Engineer: The target is a heme-degrading domain-containing protein from Bacillales: MDLKSLELLEDELEFTSFSHQDALVIGNQIVQYAQENNVAVAVHIERNRVPVFTHLMDGTSEENYVWLFRKKRIVDHYNRSSAYIDQRFIQSGASHAEHSLLSTAEYQAVGGSIPIRVKGVGVVGSVTVGGLTGELDHAYAVEGIRLFLKGE

The starting minibinder is: SKEESKKKLEELKEAAAEYEYELKNGPPGSPEENAAFSSLRDAMYAIEVPKDGKPFKEALKIVTKLLAN

Structure prediction before any mutation:
């Protein structure tokens, strides 16, 4: 999939509003998907820098928790998913660390963090998943959001 | 549409079968395995939102089984 197709997909993940209760619903749904598929994830959702959902399933550790923030900070910086930024640098052949001058300890362009976009407002936070591969973390986050938006 | 989402899910299943074949029968990290993985990743992201949600849930199950260790 090219970057334009990935960008268009992300632009469709747009909320009319986003409350703390919405985060609880989305976070629990992601955990439920992981349980049903017999994998363990760490989930962290923020709105306006407020942690509104955090859960680390059995089998995850503080390492997984730290990685949530490395991915989340990509969304905070670029207003794009960490998978989109990862793919952008893969396709250009450039190093994210060398081009961005951001600390690799704090910023990692690895899939699993999705911006919370609110119509008429912009990006107000993120849904972040860790504990799997970057591709799977991204898929679990996207699926949680897409299911929620379908019910809206 | 539902037909478009079902078509994309079938494309995902084909990509998953090719990747599974390379995992079981090919040398680890071969060009064929890497190409099949890239096709699977692209197919996963190409699935459109259907009203009933079933293609997404099934896609997530398929890729989880193949990619989680």
């Amino acid at each position: 999939m090219d970057l334009k197709s990935l960008e268009l997909l992300e632009d469709e993940l747009e909320f009319t509003s986003f409350s703390h209760q919405d985060a609880l619903v989305i976070g629990n749904q992601i955990v439920q998907y992981a349980q049903e598929n017999n994998v363990a994830v760490a989930v962290h959702i923020e709105r306006n820098r407020v942690p509104v959902f955090t859960h680390l399933m059995d089998g995850t550790s503080e390492e997984n928790y730290v990685w949530l923030f490395r991915k989340k900070r990509i969304v905070d910086h670029y207003n794009r998913s960490s998978a989109y930024i990862d793919q952008r640098f893969i396709q250009s052949g450039a190093s994210h660390a060398e081009h961005s001058l951001l600390s690799t300890a704090e910023y990692q362009a690895v899939g699993g963090s999705i911006p919370i976009r609110v119509k008429g407002v912009g990006v107000v936070g993120s849904v972040t998943v860790g504990g799997l591969t970057g591709e799977l973390d991204h898929a679990y986050a996207v699926e949680g959001i897409r299911l929620f938006l379908k019910g809206e | 549409s539902k037909e478009e989402s079902k078509k994309k899910l079938e494309e995902l299943k084909e990509a998953a079968a090719e990747y599974e074949y390379e995992l079981k029968n090919g040398p680890p990290g071969s060009p064929e395995e890497n190409a099949a993985f890239s096709s699977l990743r692209d197919a996963m992201y190409a699935i459109e939102v259907p009203k009933d949600g079933k293609p997404f849930k099934e896609a997530l199950k398929i890729v989880t089984k193949l990619l989680a260790n």

All structures and binding outcomes here are predictions, with no experimental measurements behind them.

What does F56W+L60F do to the starting design?

Analyst: Predicted affinity decreases sharply. In the binder's third helix, Phe56 rests against target Glu143, and Leu60 against target Tyr33, Ala139, Tyr140 and Glu143. With both enlarged, no reliable bound structure emerges. Crowding is plausible, but the blame can't be divided here.

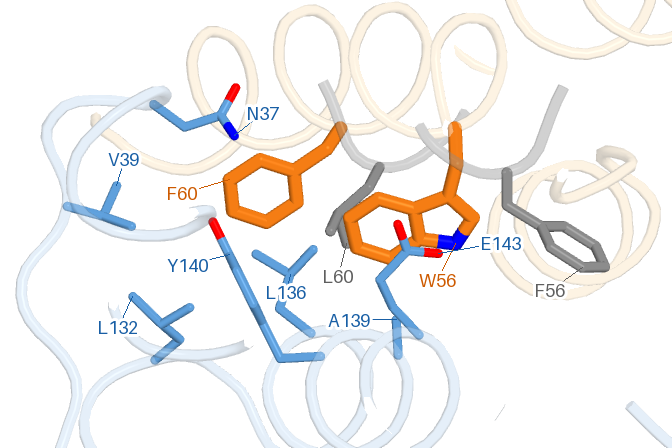
F56W+L60F near target Ala139, Tyr140 and Glu143, with old side chains gray, new ones orange and target residues blue. Each close-up shows one of several predicted models, with close polar atoms joined by dashes; the description keeps to bonds found in a majority of the models.

Engineer: What about D42Q, in the second helix?

Analyst: It is expected to hurt. Binder Asp42 touches target Met1 and hydrogen-bonds to its backbone. Glutamine leaves the binder's placement uncertain, perhaps because that bond suits a short acidic side chain.

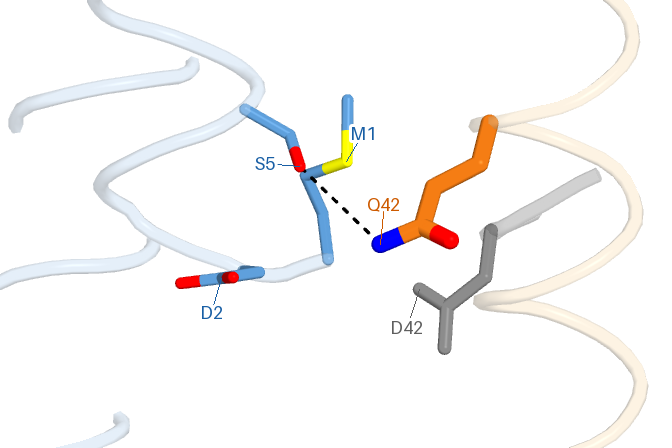
D42Q beside target Met1, Asp2 and Ser5.

Engineer: And D42E+L60F?

Analyst: The pair is predicted to impair binding severely. Glutamate keeps the charge next to target Met1 but reaches farther, while phenylalanine adds bulk by target Tyr140. There is no dependable complex to show which matters more.

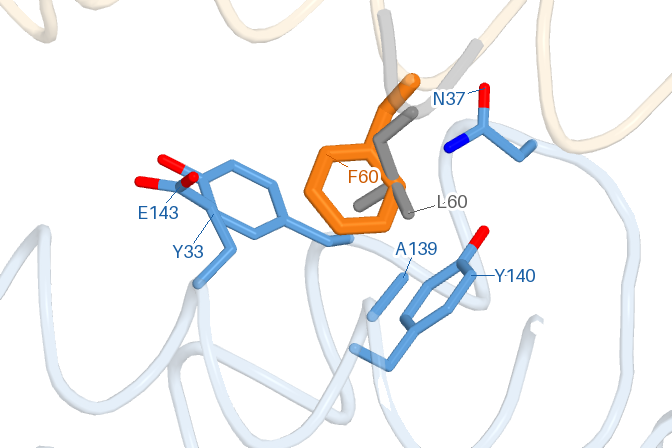
L60F among target Tyr33, Asn37, Ala139, Tyr140 and Glu143.

Engineer: How does F37Y+A68L fare?

Analyst: Predicted affinity falls. Binder Phe37, in the second helix, leans on target Glu135, while Ala68, near the binder's end, only grazes target Val39 and Leu136. The added hydroxyl or the larger leucine might fit poorly, but the modelled arrangement is too uncertain to say.

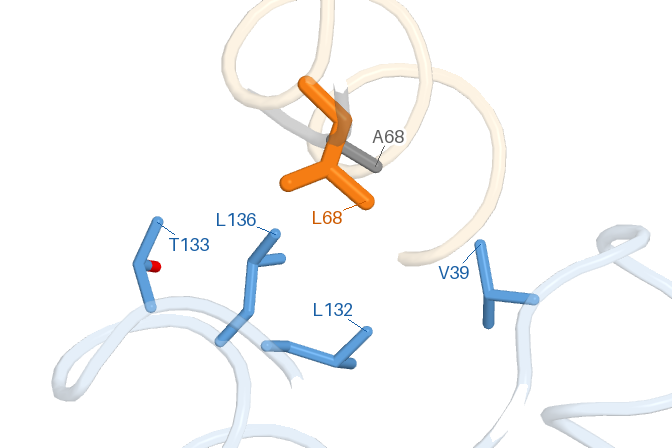
A68L near target Val39, Leu132, Thr133 and Leu136.

Engineer: What happens with K51Y+F56M?

Analyst: It is predicted to be strongly deleterious. Binder Lys51, in the loop between the second and third helices, has a backbone hydrogen bond to target Lys150, and binder Phe56 covers target Glu143. The design loses a positive charge and swaps that ring for a flexible chain. Without a trustworthy bound structure, the cause stays open.

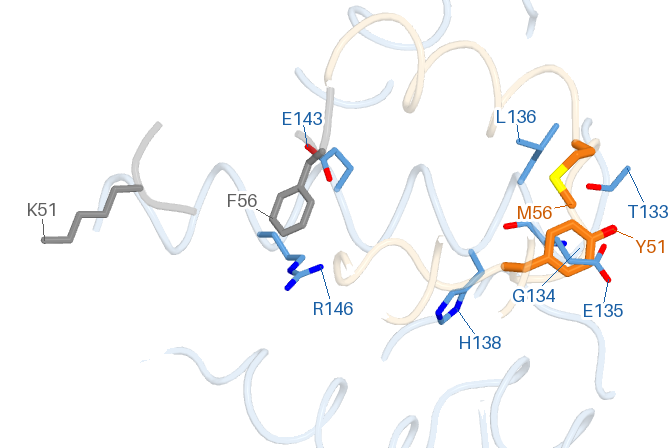
K51Y+F56M laid onto the earlier pose, with target Glu135, His138, Glu143 and Arg146.

Engineer: What does Y45L do?

Analyst: It is expected to weaken binding. Tyr45, on the binder's second helix, lies against target Met1, Leu6 and His138. Leucine yields no convincing placement, which suggests this patch needs a broad ring as well as hydrophobicity.

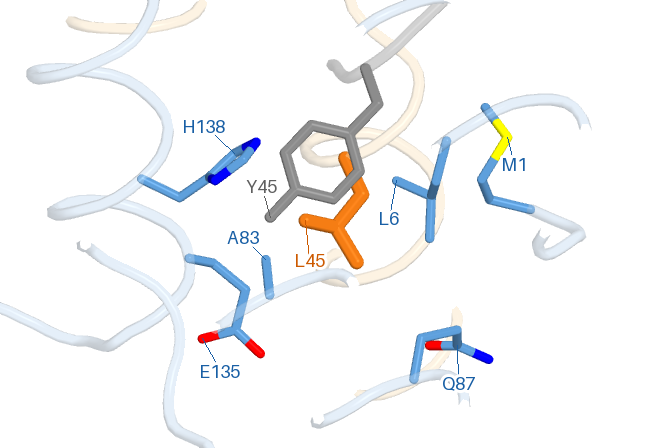
Y45L with target Met1, Leu6, Ala83, Gln87 and His138.

Engineer: And E48F, further along that helix?

Analyst: Predicted affinity increases. Binder Glu48 hardly reaches target Arg146, whereas phenylalanine settles against target Val142. Covering a nonpolar side chain probably pays more than a marginal contact between charges. This design becomes the running best.

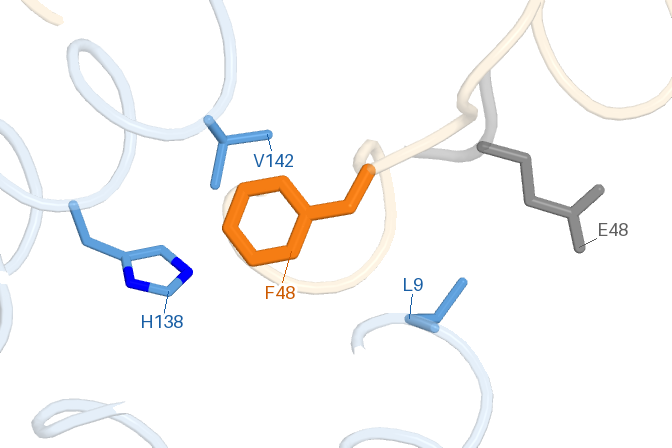
E48F near target Leu9, His138 and Val142, with the old binder laid onto the new pose.

Engineer: What if G53W is added to it?

Analyst: That is predicted to impair binding. Gly53, early in the binder's third helix, skims target Arg146 and Lys150. With tryptophan, the backbone hydrogen-bonds to Arg146 and binder Lys57 gains a salt bridge to target Glu36, but binder Phe56 leaves target Val142. The large ring finds no packing of its own, which may explain the net loss.

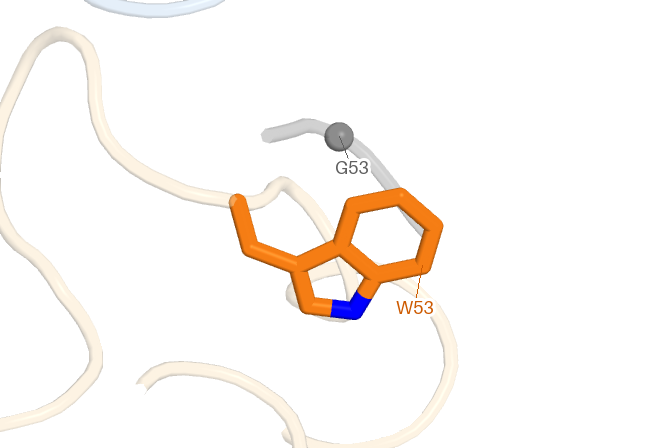
G53W with the old binder laid onto the new pose and no target residue close enough to draw.

Engineer: How about L60E?

Analyst: Predicted affinity drops steeply, and the binder has no well-defined position. In the running best, Leu60 sits against target Ala139, Tyr140 and Glu143. Burying a carboxylate there, beside another negative charge, is probably costly.

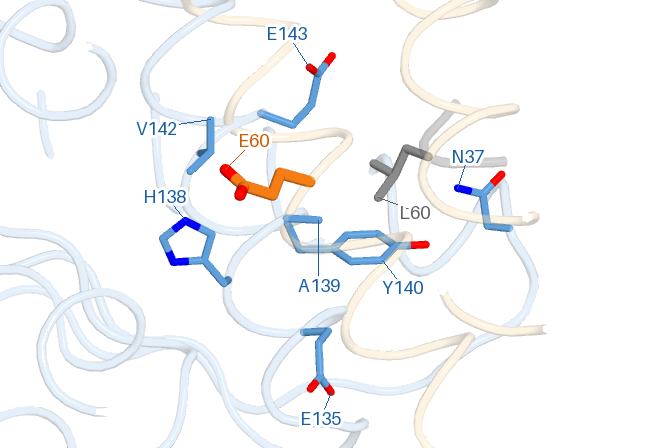
L60E laid onto the earlier pose, with target Ala139, Tyr140 and Glu143.

Engineer: And L60V?

Analyst: It is expected to hurt, though less. Valine touches target Tyr33 and Tyr140 but gives up Ala139 and Glu143. Binder Lys57 gains a salt bridge to Glu143, apparently without compensating. Valine seems too short to fill leucine's place.

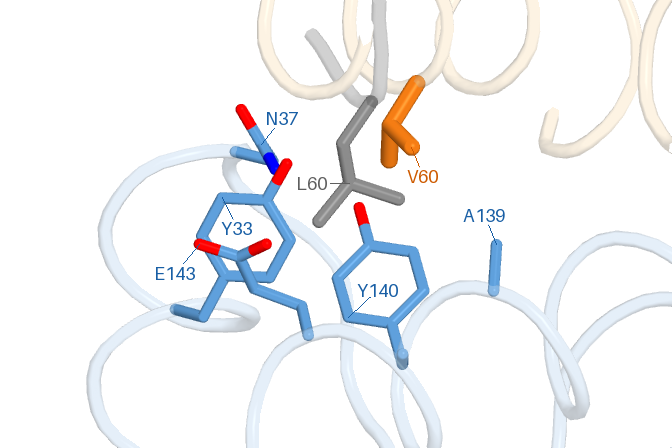
L60V among target Tyr33, Ala139, Tyr140 and Glu143.

Engineer: What comes of F48L+T64V?

Analyst: The pair is predicted to be highly deleterious. Binder Leu48 trades target Val142 for Leu9, Ala139 and a backbone bond to Arg146. In the third helix, binder Thr64 touches target Asn37 and Val39 and hydrogen-bonds to Tyr140. Valine, lacking the hydroxyl, loses these and meets target Leu136 instead. Binder Phe56 and Leu60 also shed contacts, and either change could be responsible.

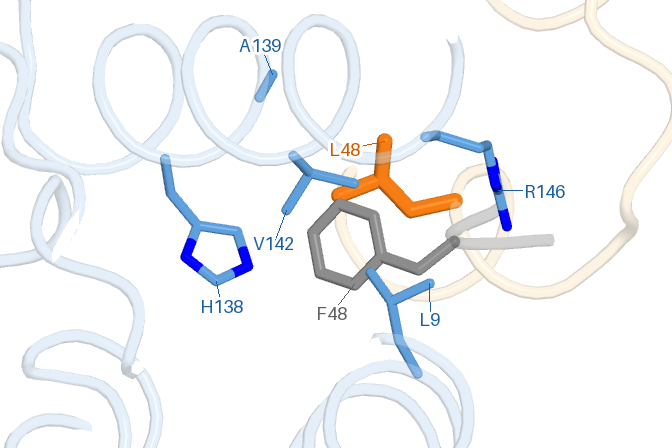
F48L with target Leu9, His138, Ala139, Val142 and Arg146.

Engineer: What about Y45H+L60V?

Analyst: Predicted affinity decreases greatly. In the running best, Tyr45 spans target Leu6, Ala83, Gln87 and His138, but histidine keeps only Leu6. Binder Val60 again misses target Ala139 and Glu143. Since L60V alone costs less, the smaller, more polar ring probably adds to the damage.

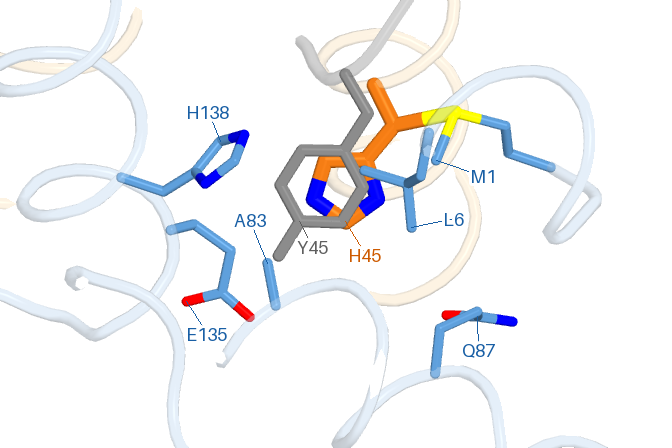
Y45H with target Met1, Leu6, Ala83, Gln87 and His138.

Engineer: How does V49Y+F56R turn out?

Analyst: It is predicted to improve binding. Val49, in the binder's loop, only brushes target Arg146. Tyrosine reaches across target Leu9, Glu10, Leu13 and Val142 and hydrogen-bonds to His138, while its backbone bonds to Arg146. Binder Arg56 loses phenylalanine's contact with Val142, but stays against target Glu143 and Arg146 and forms a salt bridge with Glu143. Both changes look useful, though neither is tested alone, and both enter the running best.

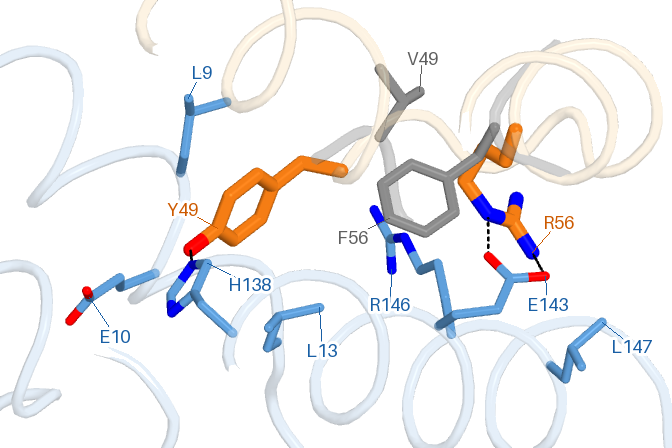
V49Y+F56R with target Leu9, Glu10, Leu13, His138, Glu143 and Arg146.

Engineer: And N34D+K61S on that background?

Analyst: Predicted affinity decreases. Binder position 34, in the second helix, has no lasting target contact with either residue, and position 61, in the third, stays at the fringe of target Asn37. Elsewhere, contacts shift, including the loss of binder Tyr49's backbone bond to target Arg146. The changed residues' own contacts don't explain the result.

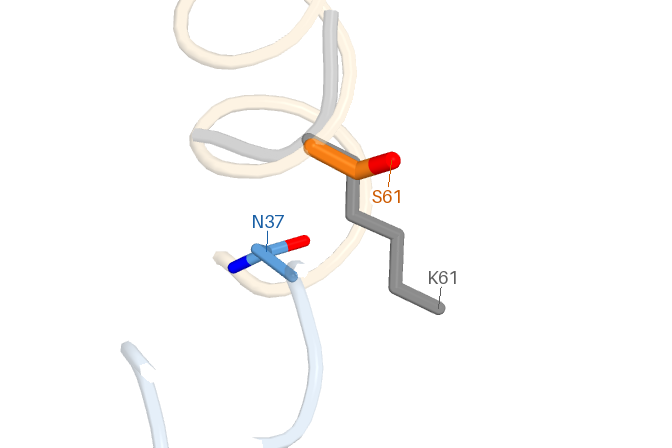
K61S beside target Asn37.

Engineer: What does L67A do?

Analyst: It is expected to hurt badly. Leu67, late in the binder's third helix, rests on target Leu136, and with alanine no credible complex is predicted. A methyl group probably cannot replace that leucine-to-leucine packing.

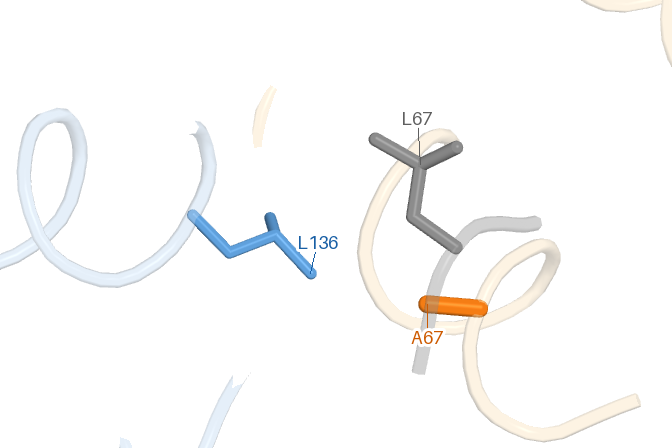
L67A beside target Leu136.

Engineer: What about Y45F+D52E?

Analyst: This is predicted to be beneficial. Binder Phe45 keeps the tyrosine's partners, target Met1, Leu6, Ala83, Gln87 and His138, so the hydroxyl appears dispensable. Binder loop position 52 has no persistent target contact before or after. The contacts don't explain the gain or say which change supplies it. Both are carried into the running best.

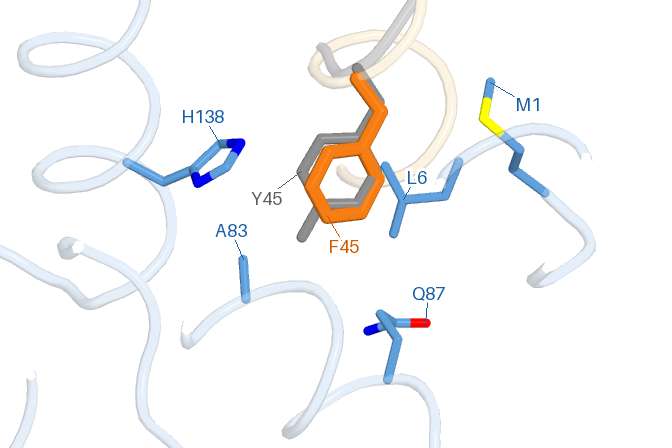
Y45F among target Met1, Leu6, Ala83, Gln87 and His138.

Engineer: And F37S?

Analyst: Predicted affinity falls a long way. Serine loses the ring's contact with target Glu135. Binder Met44 also comes off Glu135, and binder Asp42 loses its hold on target Met1. Despite new contacts elsewhere, this suggests that Phe37 helps seat the second helix.

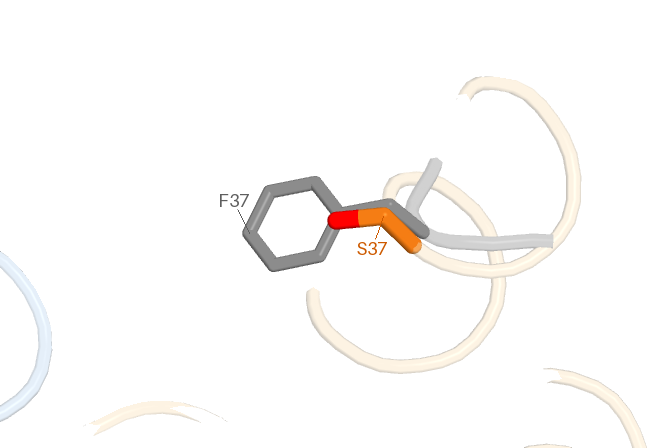
F37S with the old binder laid onto the new pose and no target residue close enough to draw.

Engineer: How does K51M fare?

Analyst: It is predicted to impair binding. Binder Lys51 now only skirts target Arg146 and Lys150, while methionine lies against target Glu12, Leu13, Arg146 and Leu149 and makes a backbone bond to Arg146. However, binder Tyr49 loses its own bond to Arg146, and binder Lys57 its bond to target Tyr33. Other bonds appear too, so the contacts give no clear reason for the decline.

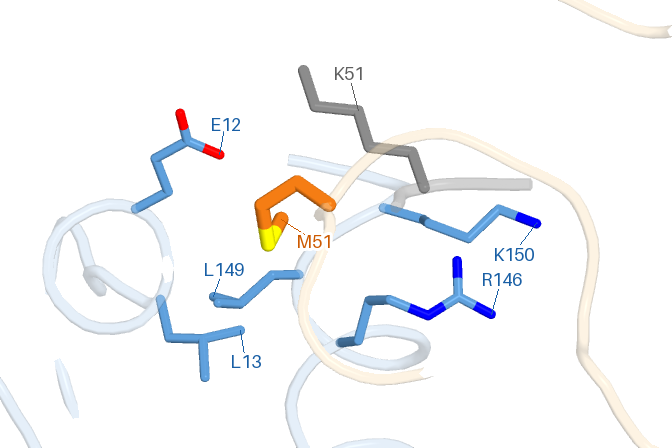
K51M with target Glu12, Leu13, Arg146, Leu149 and Lys150.

Engineer: What about L60F by itself?

Analyst: It is expected to hurt severely. Leucine's fit against target Ala139, Tyr140 and Glu143 gives way to an unresolved binding arrangement. The ring is probably too bulky, and it could account for the earlier pairs containing it, although their background differs.

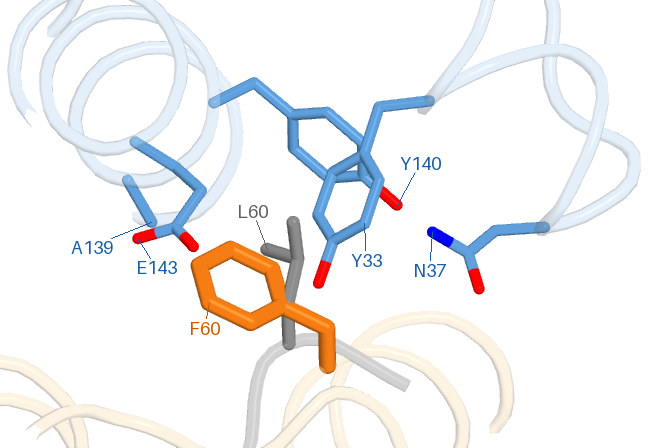
L60F with target Tyr33, Asn37, Ala139, Tyr140 and Glu143.

Engineer: Which design is best overall?

Analyst: The one carrying Y45F+E48F+V49Y+D52E+F56R. Its predicted binding is much better than the starting design's, and its interface is modelled with confidence: SKEESKKKLEELKEAAAEYEYELKNGPPGSPEENAAFSSLRDAMFAIFYPKEGKPRKEALKIVTKLLAN

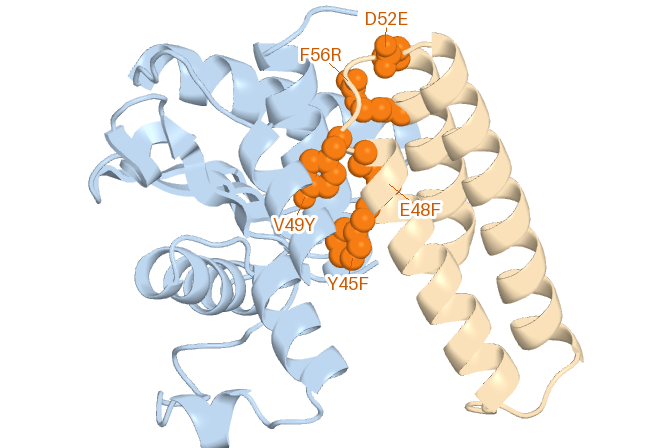
The final complex, with the target pale blue, the binder pale orange and side chains that differ from the start as orange spheres.

Engineer: So what does this target want from a binder?

Analyst: The predictions favor aromatic side chains along the binder's second helix and the loop after it. Phe37 joins Arg41 and Met44 against target Glu135. Phe45 covers the patch around target Met1, Leu6 and His138, where leucine and histidine do poorly. Phe48 outperforms glutamate and, in the final model, rests on target Ala139. Tyr49 combines packing around target Leu9 and Leu13 with a hydrogen bond to His138.

On the binder's third helix, they favor closely fitted aliphatic residues: Leu60 against target Ala139 and Tyr140, and Leu67, alongside Val63, against target Leu136. The favored polar residues have specific partners, with binder Asp42 bonding to target Met1, Arg56 to Glu143, Lys57 to Tyr33 and Thr64 to Tyr140. Of these, only Asp42 is tested by a change on its own.

The predictions argue against shrinking binder Phe37 or Leu67, lengthening Asp42, or making Leu60 smaller, bulkier or acidic. They also disfavor methionine at binder position 51 and tryptophan at 53, where new contacts come with lower predicted affinity.